# Designing a minibinder against a gamma-glutamylcyclotransferase AIG2-like protein

The target is Gamma-glutamylcyclotransferase AIG2-like domain-containing protein.

Target sequence: MFAIVYGTLKQGHSNNGILKNSKFVVGGVVRGFKLYYAGFPVAAPSEGDCIKVEVWDIGNPENDKTATETLQRLDWLEGYREDAPDGSMYLRKPVTVFTDDGGRVEGQMYVGNSRSWRDFKAMREMGKDETGIYQWP

Starting binder sequence: QMTAEEAKAQLRALAAELGGDERLVKPIEDSIRIIDGRAEGKADPEDAENYMRLSINHAEATVENAKAQQ

A model of the two together, with the target as the first chain:
């Protein structure tokens, strides 16, 4: 399973320790999203925009205890409740990553649940890099 | 059920464990300001409580990671 991360879970960032038993694969971009700031980043749908991401291999949560624990910790961090997703702050969704080496990979990314972020007035957009791509610095 | 005052107190305590590292503390302080904005009746009460729990989860993970680097 590939976990697609764009924020505090990135290499050298405050929560990367959750991925301590996982392997960095490649950097890339995900299309159709922008980033908002809420003390941590929130990906929201935005046609024509891109976010900078990292691809991490967490192993197989269906048959590896370490991978299951990593996924549970990620779901805990992001407040994703698989049994009650509509009440979650983030949703874990499949995305396509356009990798820096020119390829594609499929992975799971935590995106803001639009029902939970309806009043964004207390949030600001994150900055873009020199290529116009949103990223968490 | 967590109140905004309880959540902010917990976030301040977690920020204090980070030894003044502005990179790690500032996001927690920003979460406190966001809690105030959501608690003022602009967000659904369930969404406001969920944000409080989410911000505490992020701050707890930050402290745990910082301590593991010691």
């Amino acid at each position: 399973m590939f976990a697609i991360v764009y924020g505090t879970l990135k290499q050298g960032h405050s929560n990367n320790g959750i991925l301590k038993n996982s392997k960095f694969v490649v950097g890339g971009v995900v299309r159709g999203f922008k980033l908002y700031y809420a003390g941590f980043p929130v990906a929201a749908p935005s046609e024509g925009d891109c976010i900078k991401v990292e691809v991490w291999d967490i192993g197989n949560p269906e048959n590896d205890k370490t991978a299951t624990e990593t996924l549970q910790r990620l779901d805990w961090l992001e407040g994703y409740r698989e049994d009650a997703p509509d009440g979650s702050m983030y949703l874990r969704k499949p995305v396509t990553v356009f990798t820096d080496d020119g390829g594609r990979v499929e992975g799971q990314m935590y995106v803001g649940n639009s029902r939970s972020w309806r009043d964004f007035k207390a949030m600001r957009e994150m900055g873009k890099d020199e290529t116009g791509i949103y990223q968490w610095p | 059920q967590m109140t905004a005052e309880e959540a902010k107190a917990q976030l301040r305590a977690l920020a204090a464990e980070l030894g003044g590292d502005e990179r790690l503390v500032k996001p927690i302080e920003d979460s406190i300001r966001i809690i105030d904005g959501r608690a003022e009746g602009k967000a659904d009460p369930e969404d406001a409580e969920n944000y409080m729990r989410l911000s505490i989860n992020h701050a707890e993970a930050t402290v745990e990671n910082a301590k593991a680097q010691q």

All structures here are modelled, and every effect on binding is predicted from them rather than measured.

## Helix 3 and the target surface around S14 and F40

Is the binder mutation A61->L bad news for predicted binding?

Result: Yes, it is bad news compared with the parent, meaning the best design so far. On helix 3, A61 rests against target W76. Leucine also reaches target N15, I18 and L77, but the extra bulk may crowd a site better suited to a methyl group. The starting design remains the parent.

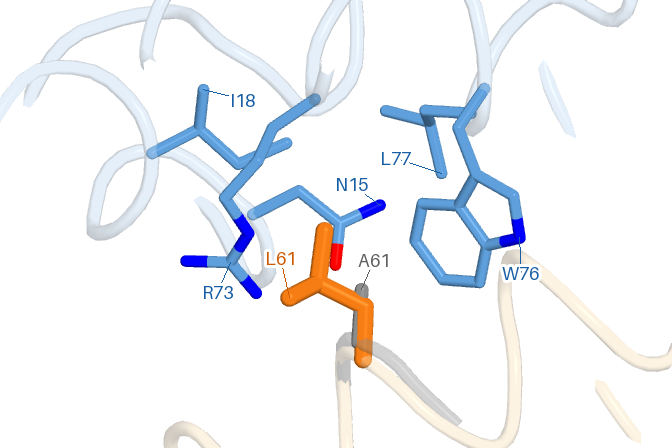
A61->L beside target N15, I18, W76 and L77, with the old side chain gray, the new one orange and target residues blue. Dashes in these pictures mark polar contacts in a single prediction; the discussion ignores those that don't recur across predictions.

If N65->Y is made, does predicted binding suffer?

Result: Yes, it suffers. Binder N65 hydrogen-bonds to the backbone of target S14. Tyrosine lies against target H13 and S14 without that bond, and binder T62 loses a hydrogen bond to target N15. Ring packing seems a poor substitute for polar bonds along this loop, and N65 stays.

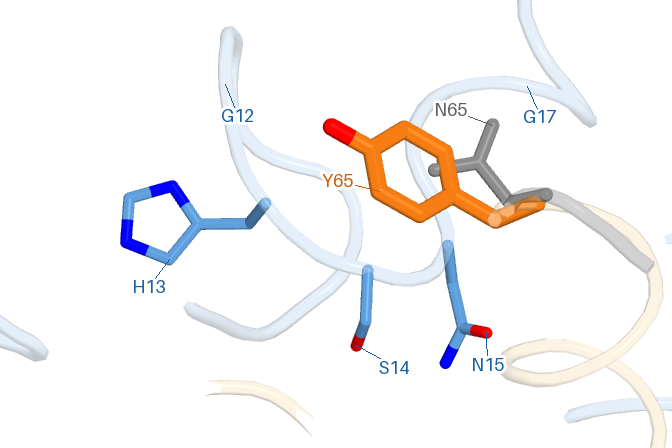
N65->Y near target H13, S14 and N15.

Evaluate L54->V/S55->I: is the predicted binder better, worse or equivalent?

Result: Worse. Binder L54 nestles among target F40, E78, M89, Y90 and W117, and the shorter valine loses E78 and W117. Isoleucine at 55 engages target F40, which serine only grazes. An underfilled pocket is plausible, though the two effects cannot be separated. Neither mutation is kept.

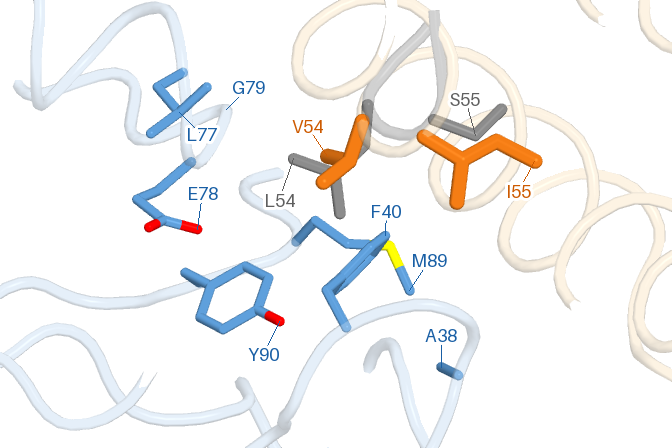
L54->V/S55->I among target F40, E78, M89 and Y90.

What is the predicted effect of G41->D/H58->Q on binding?

Result: Positive. Glutamine at 58 preserves histidine's contacts with target F40 and L77, including the bond to the L77 backbone, and adds hydrogen bonds to target T8 and N15. Binder A61 now touches N15 too. Position 41, on helix 2, has no stable contact before or after, so the flexible amide is the likelier contributor, although it is not tested alone. This candidate becomes the parent.

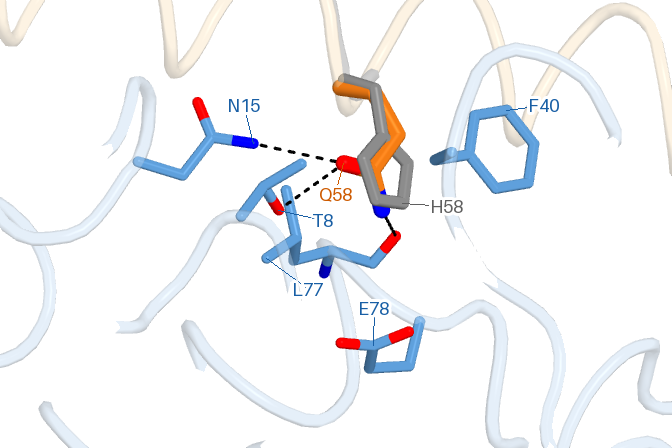
H58->Q with target T8, N15, F40 and L77.

True or false: R33->W/Y51->L is predicted to strengthen binding.

Result: False; predicted binding gets much weaker. Binder Y51 bonds to the backbone of target A38 and lies against F40 and W117, whereas leucine only brushes A38 and F40. Binder N50 and N57 lose hydrogen bonds, while S31 and N65 gain them. Position 33 makes no lasting contact either way, so suspicion falls on the missing tyrosine. The parent stands.

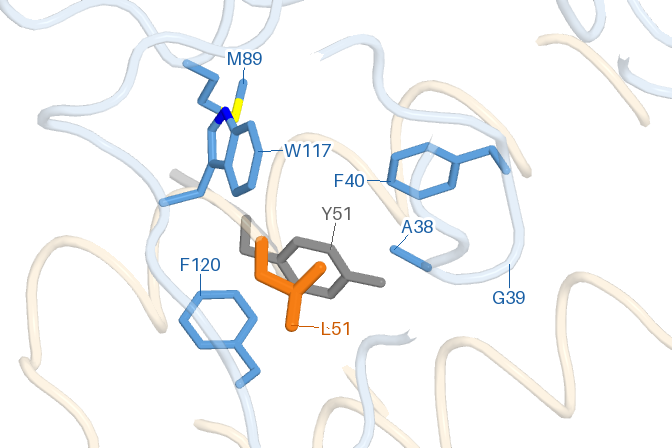
Y51->L beside target A38, F40 and W117.

Is L24->E/E60->H bad news for modelled binding?

Result: Yes, very bad news. Binder position 24 loses its contact with target S14, and position 60 its faint touch on W76. Binder A61, T62 and N65 also give up interactions with target W76, N15 and G17, respectively. The pair may unsettle this end of helix 3, and both mutations are dropped.

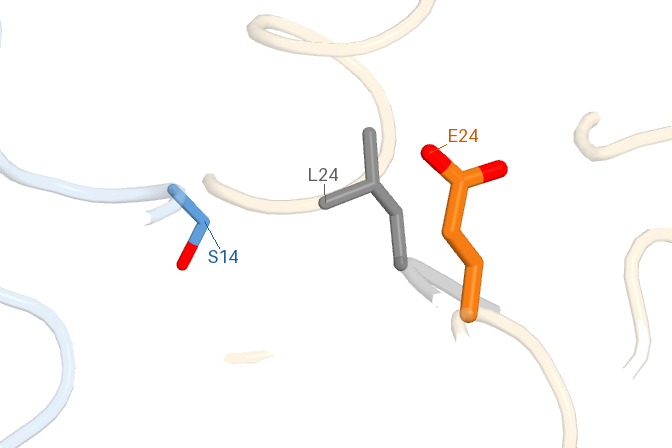
L24->E shown with target S14.

Would predicted binding suffer under Q58->P?

Result: Yes, severely. Binder Q58 hydrogen-bonds to target T8, N15 and L77. The proline candidate cannot be placed reliably on the target, so its contacts are unknown. Proline lacks both the side-chain amide and the backbone NH, and probably distorts helix 3. Q58 stays.

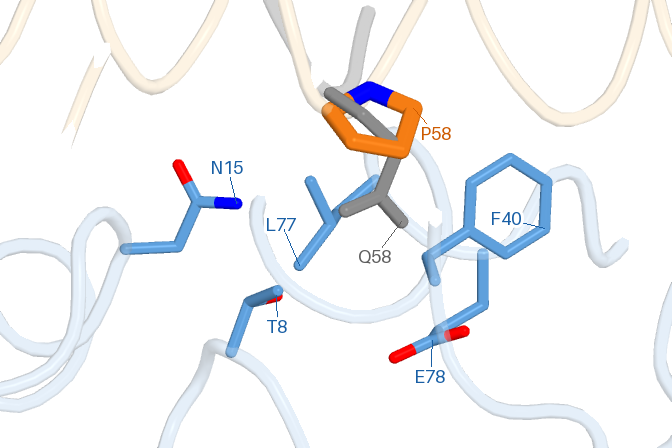
Q58->P with target T8, N15, F40 and L77.

## Helix 2 and the edges of the interface

Evaluate P27->R: better, worse or equivalent in predicted binding?

Result: Better. On helix 2, P27 only skims target Y37 and G39, while arginine reaches target W136. Its long side chain and flat, charged tip suit an aromatic surface, and removing proline may also help the helix. R27 joins the parent.

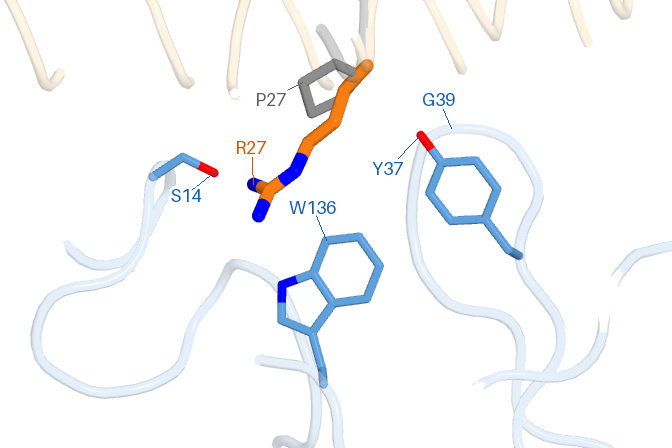
P27->R near target Y37, G39 and W136.

What is the computed effect of R38->L on binding?

Result: Positive. Binder R38 hardly meets target S116, whereas leucine settles against target F120. Binder I34 now touches F120 as well, and binder D41 and D47 gain contacts with target K121 and S116. A nonpolar patch forming around the phenyl ring could explain the gain. L38 is carried forward.

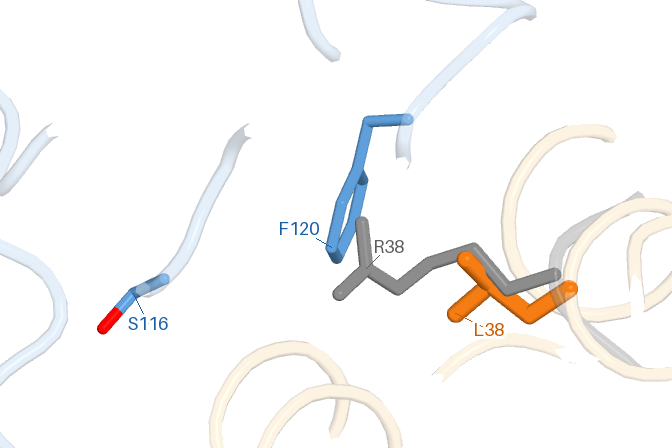
R38->L beside target S116 and F120.

True or false: D30->E strengthens predicted binding.

Result: False; it gets weaker. Binder D30 both touches and hydrogen-bonds to target Y37. The longer glutamate loses that bond, although it gains contact with target G39 and a salt bridge to R124. Binder R33 also ends up near the like-charged R124. The lost bond and this repulsion may outweigh the new ion pair. D30 stays.

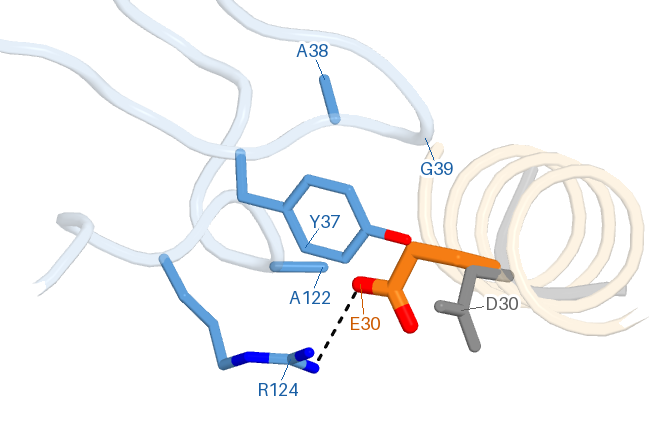
D30->E with target Y37, G39 and R124.

Is T62->S bad news for predicted binding?

Result: No, neither good nor bad. At this helix 3 position, serine keeps both the side-chain and backbone hydrogen bonds to target N15 but loses packing against S14. A few other contacts shift with little net effect. The hydroxyl appears to matter more than the methyl, and the parent keeps T62.

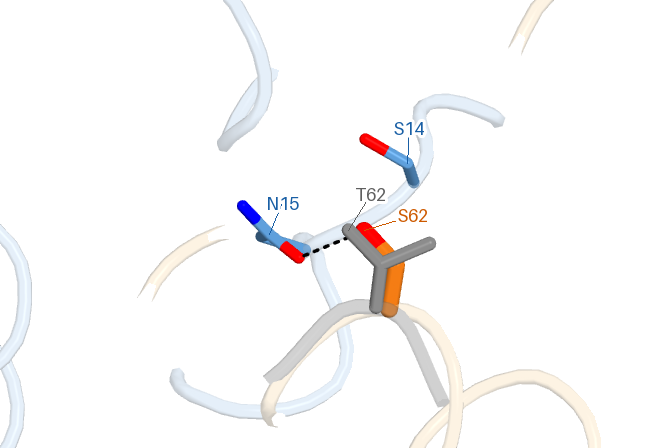
T62->S beside target S14 and N15.

If R27->G is made, is binding expected to suffer?

Result: Yes, it is. Glycine gives up the contact with target W136 and only grazes Y37 and G39, and new hydrogen bonds from binder D41 and N50 do not compensate. Both proline and glycine miss W136 and are poor helix formers, so arginine's advantage could lie in reach, helix stability or both. R27 stays.

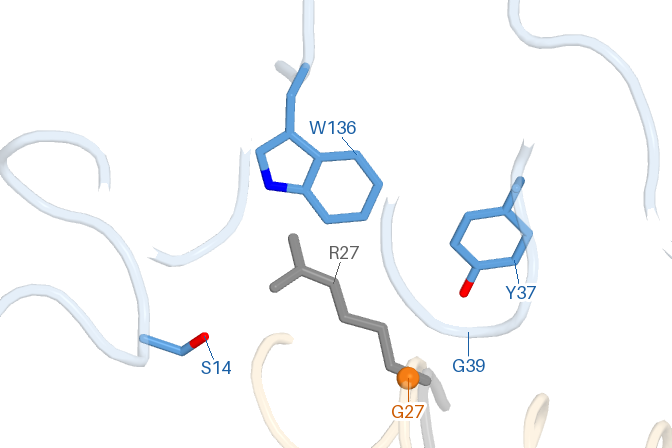
R27->G near target Y37, G39 and W136.

Evaluate E64->Y: is the modelled binder better, worse or equivalent?

Result: Far worse. On helix 3, E64 forms a salt bridge with target R73, while tyrosine finds no consistent partner. Binder N65 also loses its bond to the target G17 backbone, and binder Y51 its contact with target M89. The charge pair probably helps hold this end of the helix in place. E64 is retained.

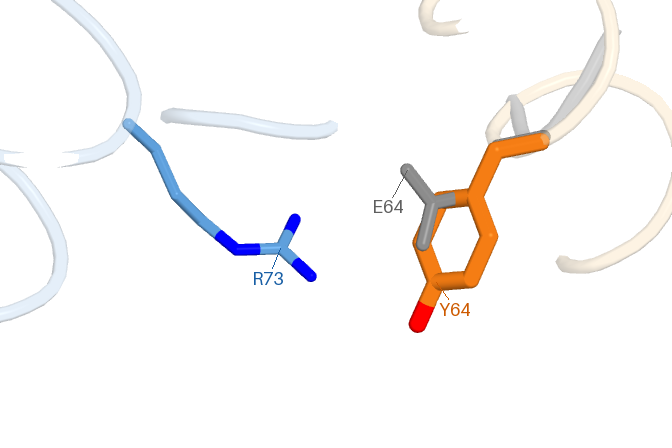
E64->Y shown with target R73.

## Helix 3 and the pocket around target F40 and M89

How does Y51->W/Q58->F affect predicted binding?

Result: Negatively, and by a wide margin. In the parent, Y51 and Q58 both touch target F40 and both hydrogen-bond to the target backbone. The candidate has no dependable bound arrangement, so contacts cannot explain the drop. Larger rings may fit poorly and forfeit those bonds, but neither mutation can be blamed alone. Both are discarded.

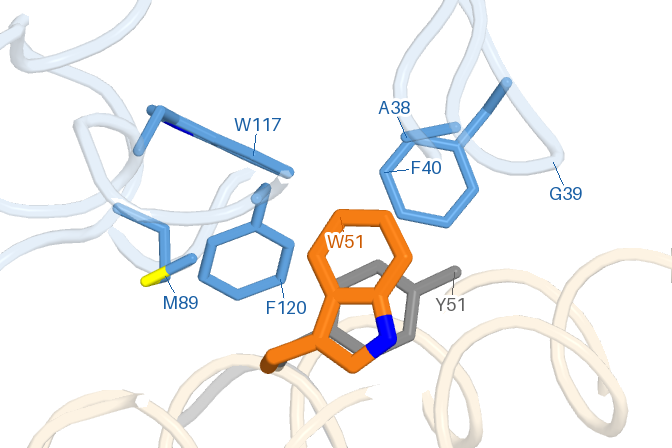
Y51->W laid onto the parent's pose, with target A38, F40, M89, W117 and F120.

True or false: L24->E/L54->R is expected to strengthen binding.

Result: False; predicted binding weakens. Arginine at 54 gains a salt bridge to target E78 and a bond to the L77 backbone, but leaves M89 and W117. Binder Q58 loses its hold on target L77, perhaps displaced by the arginine, and binder T62 loses its backbone bond to target N15. Binder E24 rests on target S14 and may share responsibility. The parent is unchanged.

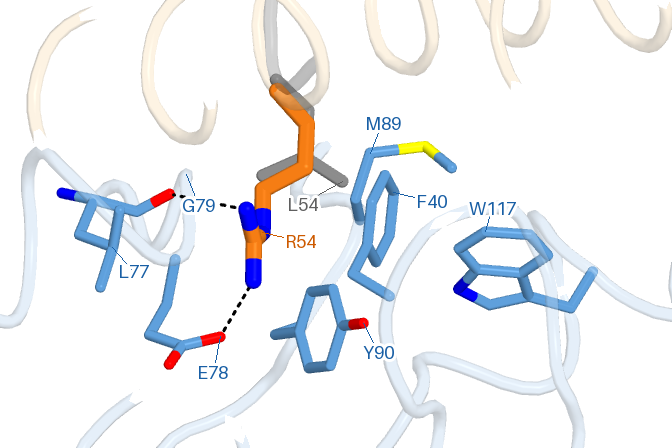
L54->R among target L77, E78, M89 and W117.

Is L54->Q bad news for computed binding?

Result: Yes, very bad news. Glutamine keeps most of leucine's neighbours and bonds to the backbone of target L77 and G79, but loses W117. Binder N50 lets go of target G87 and M89, and binder I34 of target F120. The new bonds apparently cannot repay the cost of burying an amide in a largely nonpolar pocket. L54 stays.

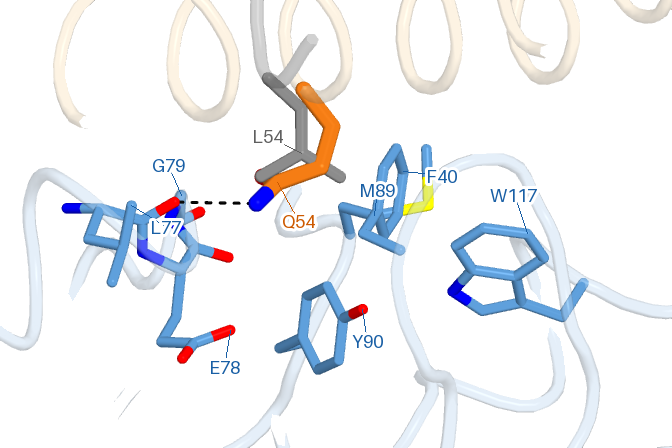
L54->Q with target F40, L77, G79, M89 and W117.

If Y51->F/E60->Y is made, does predicted binding suffer?

Result: Yes, it suffers. Phenylalanine keeps the ring contacts with target F40, M89, W117 and F120, but has no hydroxyl to bond to the A38 backbone. Binder S31 picks up a bond to that backbone, and binder Y60 leans on target W76. The missing hydroxyl is a plausible cause, though Y60 could contribute. Neither mutation is kept.

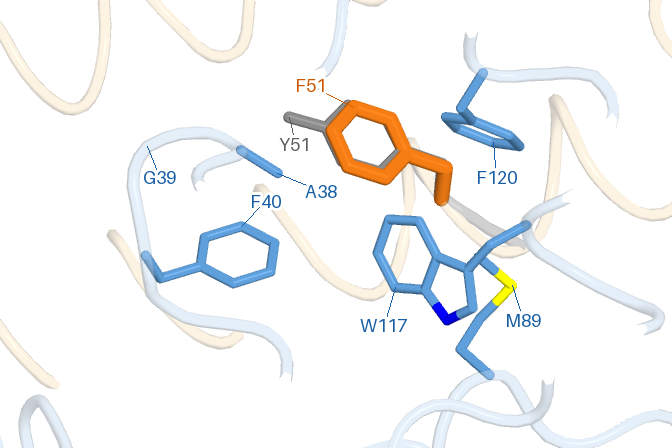
Y51->F beside target A38, F40, M89, W117 and F120.

Evaluate N57->V: better, worse or equivalent as a predicted binder?

Result: Worse. Binder N57 touches target W76 and hydrogen-bonds to its backbone. Valine contacts both W76 and the adjacent L77 but cannot make that bond, and binder T62 loses one to target N15. As at binder position 65, a well-placed amide seems worth more than added packing. N57 remains.

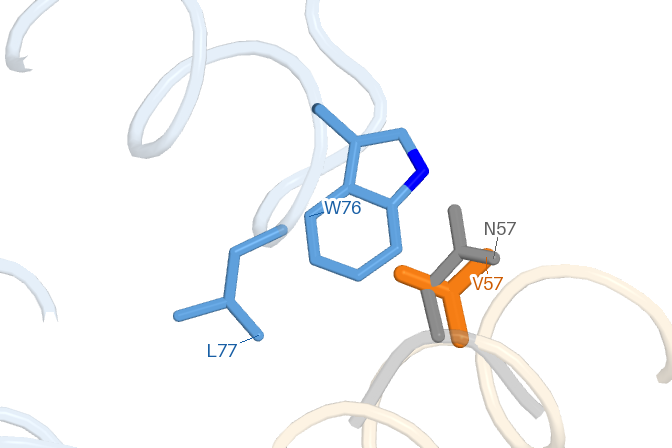
N57->V next to target W76 and L77.

What is the predicted effect of L54->I/N65->H on binding?

Result: Negative, strongly so. Isoleucine, which branches nearer the backbone than leucine, trades target W117 for G79. Histidine at 65 keeps the bond to the target G17 backbone but loses the one to S14. Binder Y51 also loses target M89, and binder Q58 its bond to target L77. Either mutation could be responsible, and neither is adopted.

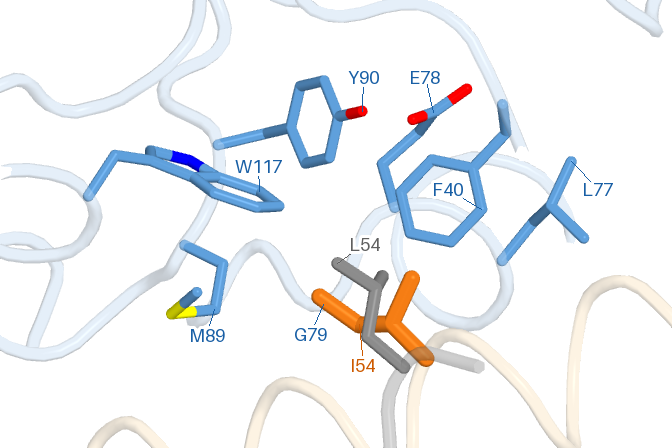
L54->I among target F40, G79, M89, Y90 and W117.

## The whole interface

The best design carries P27->R/R38->L/G41->D/H58->Q and is predicted to bind far better than the starting design, with a confidently modelled interface.

Final binder sequence: QMTAEEAKAQLRALAAELGGDERLVKRIEDSIRIIDGLAEDKADPEDAENYMRLSINQAEATVENAKAQQ

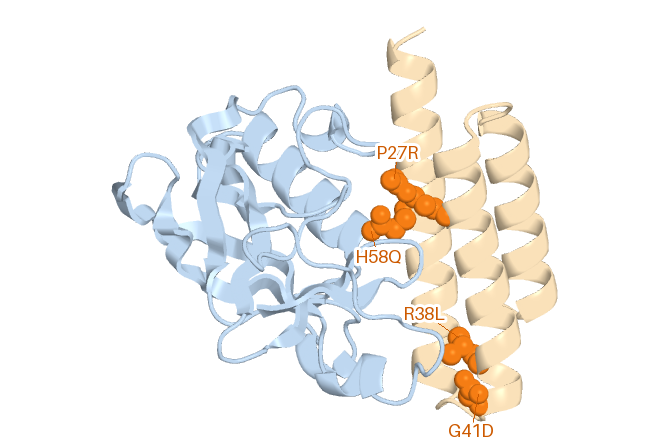
The final complex, with the target pale blue, the binder pale orange and side chains that differ from the start as orange spheres.

The predictions favor a core built on binder Y51 and L54, set against target F40, M89 and W117. Tyrosine supplies both a ring and a hydroxyl for the target A38 backbone. Leucine appears to have the shape and nonpolar character the pocket needs: every replacement tried loses target W117, although only glutamine is tested alone.

Further along helix 3, they favor hydrogen-bonding amides at binder positions 57, 58 and 65, a small alanine at 61, threonine or serine at 62 for target N15, and glutamate at 64 for target R73. On helix 2, they favor arginine at 27 against target W136, the short aspartate at 30 bonded to target Y37, and leucine at 38 joining binder I34 on target F120.

They argue against proline within helix 3, polar side chains at binder position 54 and added bulk at 61. Glutamate at binder position 24 is also suspect, though it appears only in paired mutations. Extra contacts alone are a poor guide, especially when they come at the price of an existing hydrogen bond.